# Mutating a minibinder against a CYTH domain-containing protein

The target was a CYTH domain-containing protein from the Microgenomates group.

Target sequence: MYNKPNMANEIEMNFKVTNKEGLLVFLKSLGEEKTQDIKMTYLGKQGDESFYIRIEEISDENGDKKVLTAKGNFVSNDGVNQRKEVSIPITSSPEQYIEFLTLIGMELRDSKSKIRHHFHIDDLEITLDEWNVEDLGNRLEIEGLDESKVKEFASKIVQYCNPTPSK

Starting binder sequence: GKLDKEEAKELFKDLFEFFKRFKKELEEDGDEDDEEQKEFVEELLEKFEKAAEKFFKEFEKEEKKKKKR

All structures and outcomes here were predicted by computation, and none was measured.

## Trial 1: E7D/F19E/E36R

With E7D/F19E/E36R, the binder was predicted to bind far less tightly than the starting design, which served as the reference. No reliable pose emerged. Binder F19 had rested against the target's hydrophobic I53, L101 and I104, where burying a charge would be costly. E36R also put a positive charge near target K45, while E7 had made no lasting contact, so F19E was only the leading suspect.

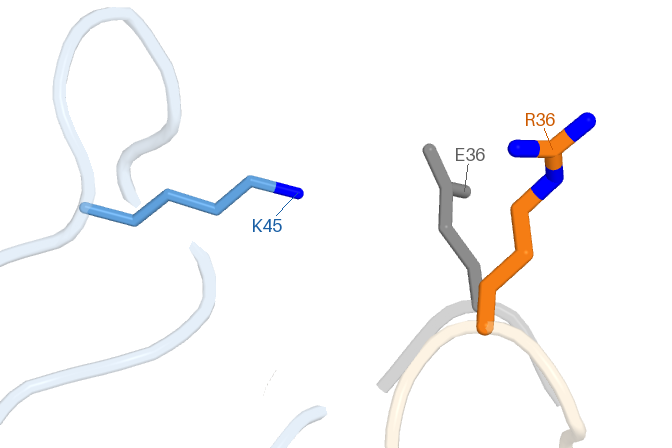
E36R beside target K45, with the variant laid onto the earlier pose (old side chain gray, new one orange, target residues blue). In every panel, a dashed line is a polar contact in that particular model; the text goes by what most predictions agree on, which may be fewer bonds.

## Trial 2: L15Y/R21I

Under L15Y/R21I, the modelled interaction was strongly disfavoured, and the binder could not be placed with confidence. In the reference, L15 lay against target Y97 and R21 against target V86. Tyrosine may have been too bulky, or isoleucine a poor substitute for arginine's long, flexible chain.

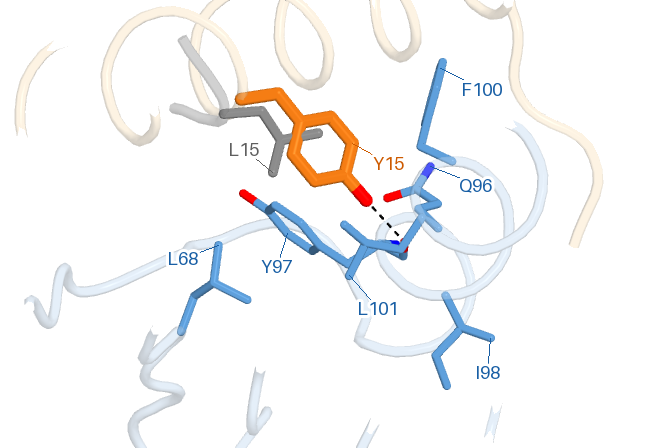
L15Y with target L68, Y97, F100 and L101.

## Trial 3: L3I/F18I

Introducing L3I/F18I gave no real shift in predicted binding, and neither was kept. On the binder's first helix, I18 retained F18's contacts with target L68, T69, A70, V86 and I88, trading I53 for S87. This strand surface apparently did not need an aromatic ring. In the opening loop, I3 only grazed target Q96, which L3 had packed against.

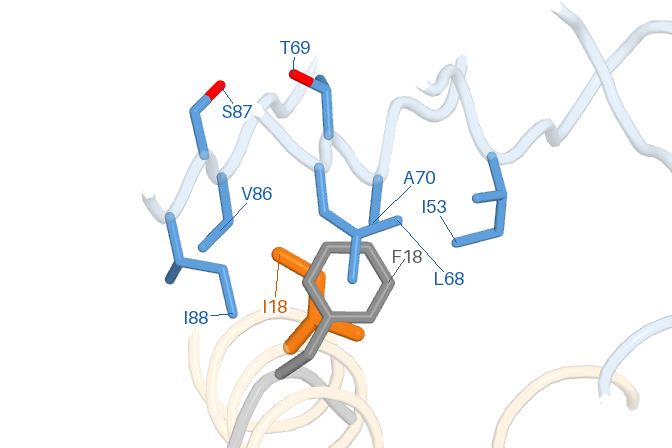
F18I with target I53, L68, A70, V86 and I88.

## Trial 4: L11Y/R21Q/K47M

L11Y/R21Q/K47M likely made a much looser binder than the reference, with no dependable pose. Binder L11 had sat against target Y97 and F100, where tyrosine might crowd the rings. The other mutations altered contacts with target V86 and I104 and removed positive charge, so the cause remained open.

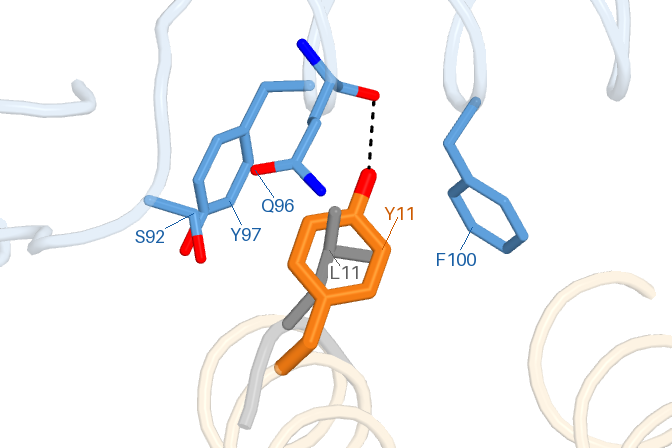
L11Y with target S92, Q96, Y97 and F100.

## Trial 5: L11I/D31T

With L11I/D31T, the binder was predicted to bind more tightly, and this became the reference. I11 kept target Y97 and F100 and added S92 and Q96, while T31, in the loop between the binder's helices, lost D31's contact with target V75. Isoleucine's branched shape may have fitted better, though neither mutation was tried alone.

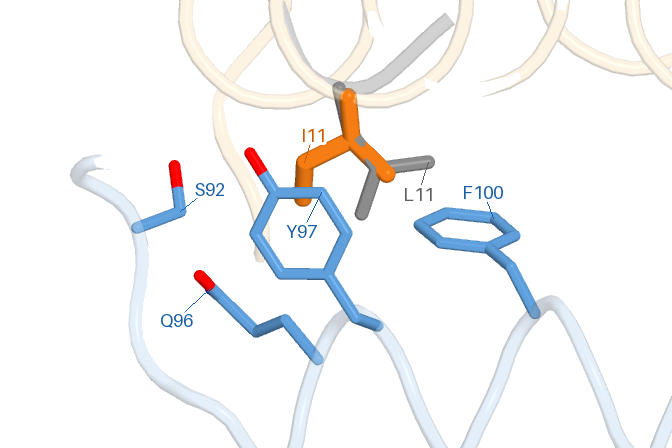
L11I with target S92, Q96, Y97 and F100.

## Trial 6: F40G/K47V

Under F40G/K47V, the computed interaction was essentially unaffected, and the reference stood. On the binder's second helix, glycine gave up most of F40's packing with target K45, F51 and M106, while V47 still met target I104. Binder V41 now touched target F51, perhaps compensating for the missing ring.

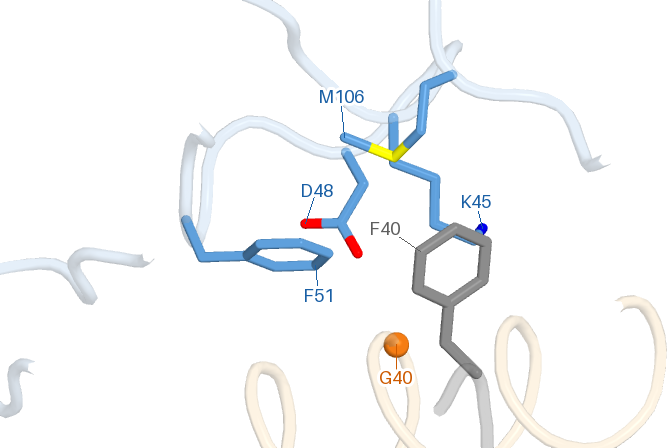
F40G with target K45, D48, F51 and M106.

## Trial 7: E7Y/F19V

Introducing E7Y/F19V brought a steep decline in predicted binding and left the pose uncertain. Binder E7 had only brushed target Q96, whereas F19 spanned target I53, L101 and I104. Valine is hydrophobic but short, so alongside trial 1 this suggested that size mattered at position 19. Both trials, however, also changed E7.

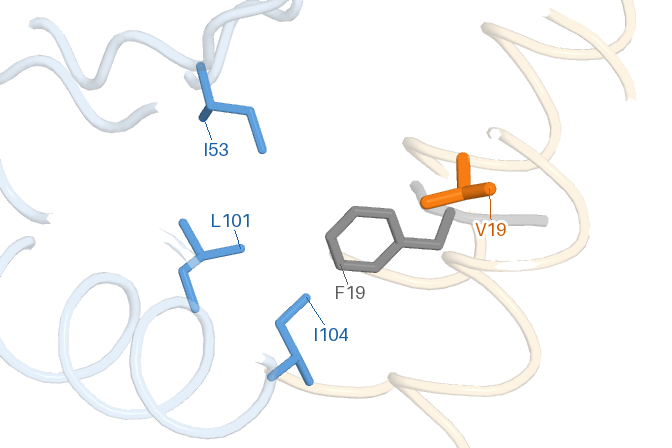
F19V with target I53, L101 and I104.

## Trial 8: L3F/F18L

L3F/F18L likely left the binder neither tighter nor looser, and was not carried forward. L18 preserved F18's contacts except target I53, again suggesting that an aliphatic side chain sufficed. F3 added target E99 to Q96 and F100, without a net predicted benefit.

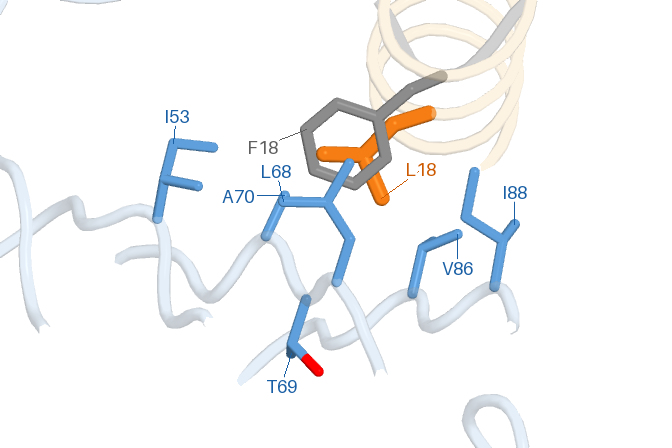
F18L with target I53, L68, A70, V86 and I88.

## Trial 9: R21N/K47L

With R21N/K47L, the binder was predicted to bind less tightly than the reference. The short N21 scarcely reached target V86, and binder E36 lost its salt bridge to target K45. L47 still packed against target I104. Since valine had been tolerated at 47, losing arginine's reach seemed the likelier cause.

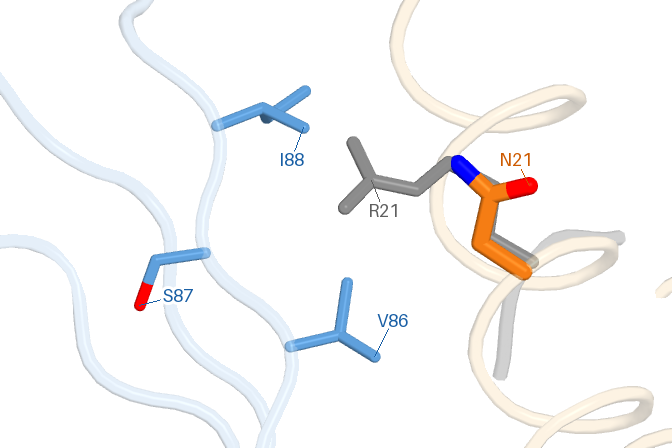
R21N with target V86, S87 and I88.

## Trial 10: F12L/F22Y

Under F12L/F22Y, the modelled interaction hardly changed, so the reference remained. L12 maintained the contact with target F100. Y22 lost target K71 but still covered F51, A70, G72, K84 and V86, suggesting that this site could accept a hydroxyl on the ring.

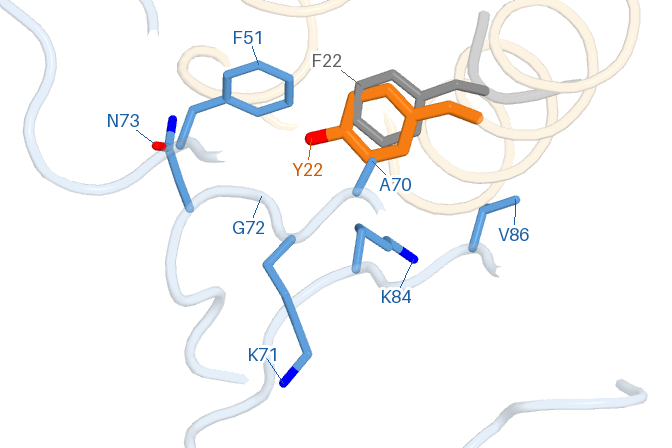
F22Y with target F51, A70, G72, K84 and V86.

## Trial 11: Q37I/F55K

Introducing Q37I/F55K improved predicted binding, and both were carried forward. Binder Q37 had touched target G72 and hydrogen-bonded to the backbone of N73, whereas I37 packed against target F51. Hydrophobic contact may have been worth more than a bond that competes with water. Position 55 had no steady target contact in either form, but an indirect contribution remained possible.

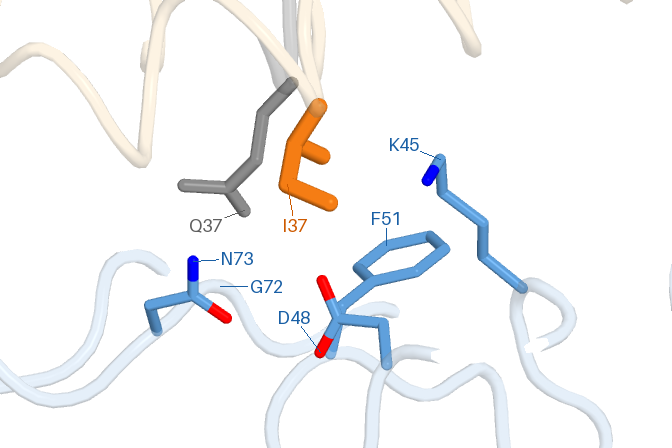
Q37I with target F51, G72 and N73.

## Trial 12: I11L/L26R

I11L/L26R likely made a far looser binder than the reference, and no trustworthy pose was found. Binder I11 had touched target S92, Q96, Y97 and F100, but leucine there had been compatible with the starting pose. Suspicion therefore fell more on R26, whose charge might repel nearby target K84.

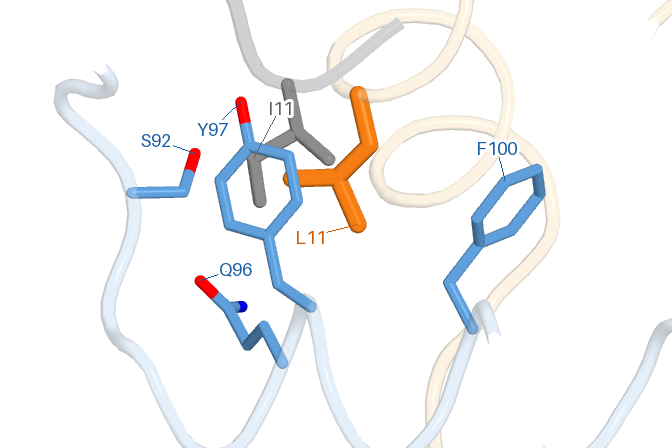
I11L with target S92, Q96, Y97 and F100.

## Trial 13: D14Y/D34H

With D14Y/D34H, the binder was predicted to bind less tightly, and both were dropped. Y14 still packed against target I88, I90 and Y97, but exchanged D14's hydrogen bond to Y97 for one to the P89 backbone. H34 met target F74, and binder E25 lost a backbone hydrogen bond with target K84. The lost bonds may have outweighed the new contacts.

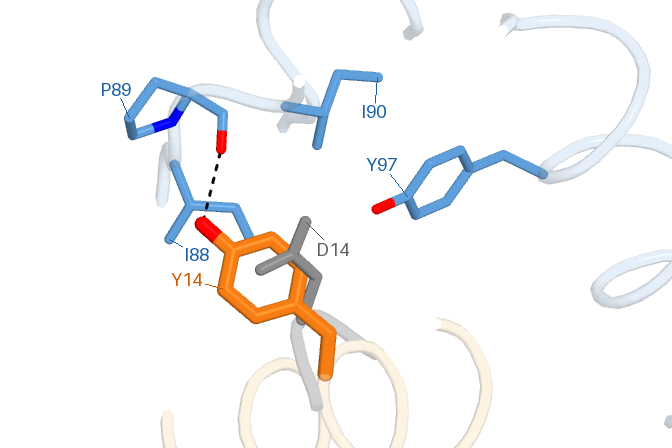
D14Y with target I88, P89, I90 and Y97.

## Trial 14: L3I/F48V

Under L3I/F48V, the predicted interaction was favoured, making this the new reference. I3 touched target Q96 and F100 as leucine had, V48 drew back from target I104, and binder L15 lost target Y97. These contacts did not explain the gain.

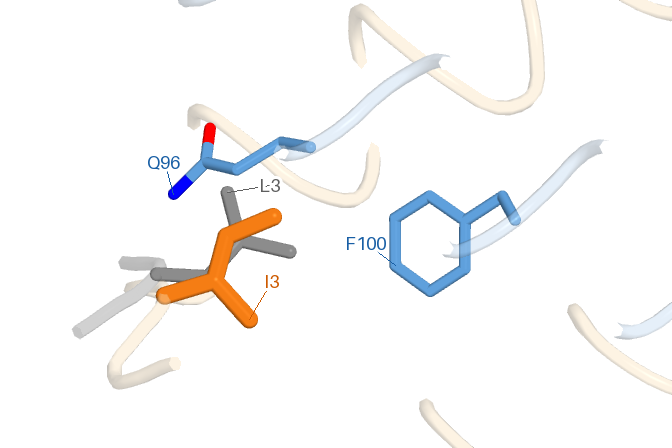
L3I with target Q96 and F100.

## Trial 15: F18A/F22Y/F40E

Introducing F18A/F22Y/F40E produced no clear shift in computed binding, and the reference was retained. A18 only skimmed the target's strands, and E40 lost target M106 while approaching the like-charged D48. Y22 gained target E85 and a hydrogen bond to the G72 backbone, which may have offset those costs. Even F18's broad contact seemed dispensable in this combination.

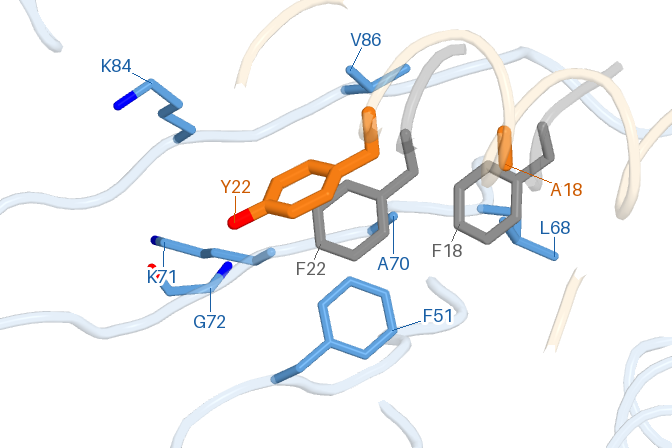
F22Y and F18A with target F51, L68, A70, G72 and V86.

## Trial 16: R21Q/F22D/I37Q

R21Q/F22D/I37Q likely made a looser binder than the reference. Q21 and Q37 still met target V86 and F51 respectively, but D22 barely reached the F51, A70 and V86 surface that F22 had covered. Replacing a ring with a small charged group was a plausible cause, although the other mutations could have contributed.

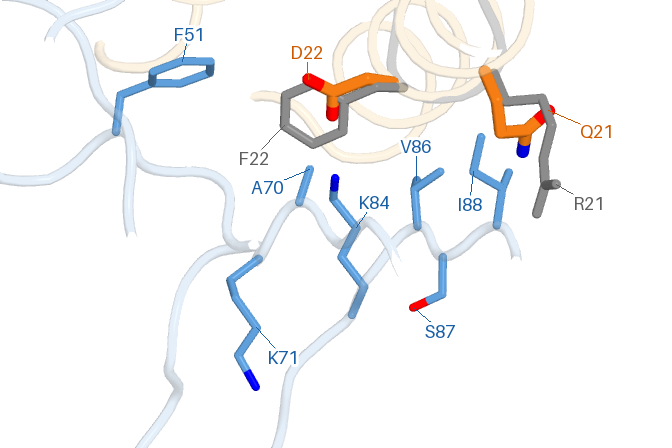
F22D and R21Q with target F51, A70, K84 and V86.

## Trial 17: D34N/E35P

With D34N/E35P, the binder was predicted to bind about as tightly, and neither was adopted. Neutral N34 gave up D34's salt bridge with target K84 and packed against target F74, apparently an even exchange. Position 35 had no lasting target contact before or after.

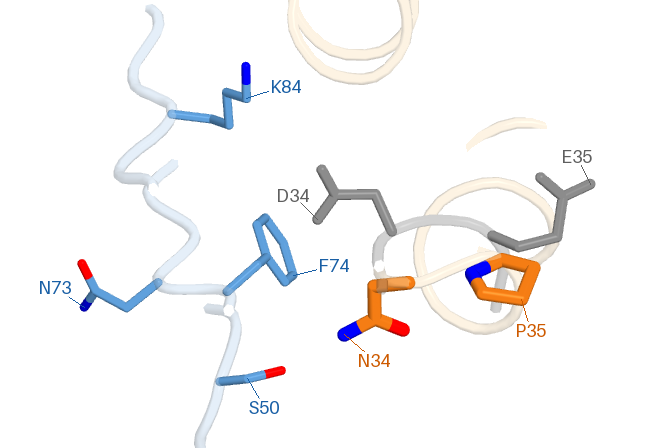
D34N and E35P with target N73, F74 and K84.

## Trial 18: D33S/K47R/V48L

Under D33S/K47R/V48L, the modelled interaction was favoured, and all three were kept. R47 retained lysine's packing against target I104 and added a hydrogen bond to its backbone, while the longer L48 restored packing on the same residue. S33, like D33, only grazed target N73. A better hold on the end of the target's helix could explain the gain, though no mutation was isolated.

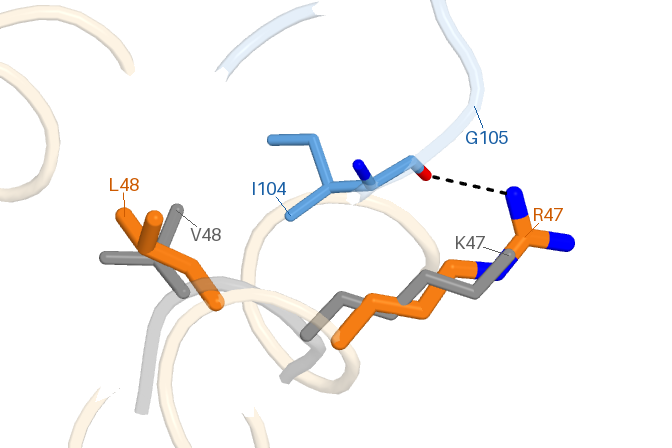
K47R and V48L with target I104 and G105.

## The final design

Trial 18 gave the best design overall, with a confidently modelled interface and far better predicted binding than the start. It carried L3I/L11I/D31T/D33S/Q37I/K47R/F48L/F55K.

Final binder sequence: GKIDKEEAKEIFKDLFEFFKRFKKELEEDGTESDEEIKEFVEELLERLEKAAEKKFKEFEKEEKKKKKR

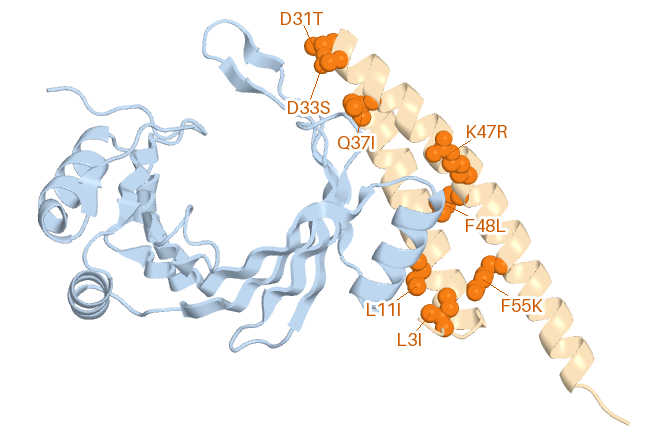
The whole final complex, with the target pale blue, the binder pale orange and side chains that differ from the start as orange spheres.

## What this target wants from a binder

The predictions favoured hydrophobic coverage of the target's helix from Q96 to I104 and its neighbouring strands, with the caveat that mutations always came in groups. On the binder's first helix, that meant isoleucine at 11 and leucine at 15 against target Y97, phenylalanine at 19 against I53 and L101, and an aromatic ring at 22 over F51, A70 and V86. Among polar residues, they favoured keeping D14, hydrogen-bonded to target Y97, and R21, lying along target V86.

On the second helix, the predictions favoured isoleucine at 37 against target F51, with arginine at 47 and leucine at 48 against target I104. Binder positions 18 and 40 tolerated much smaller residues despite their broad contacts.

Changes to avoid, each seen only in combinations with weaker predicted binding, were tyrosine at binder positions 11, 14 or 15, a short or charged residue at 19, replacement of R21, aspartate at 22, and added positive charge near target K45 or K84.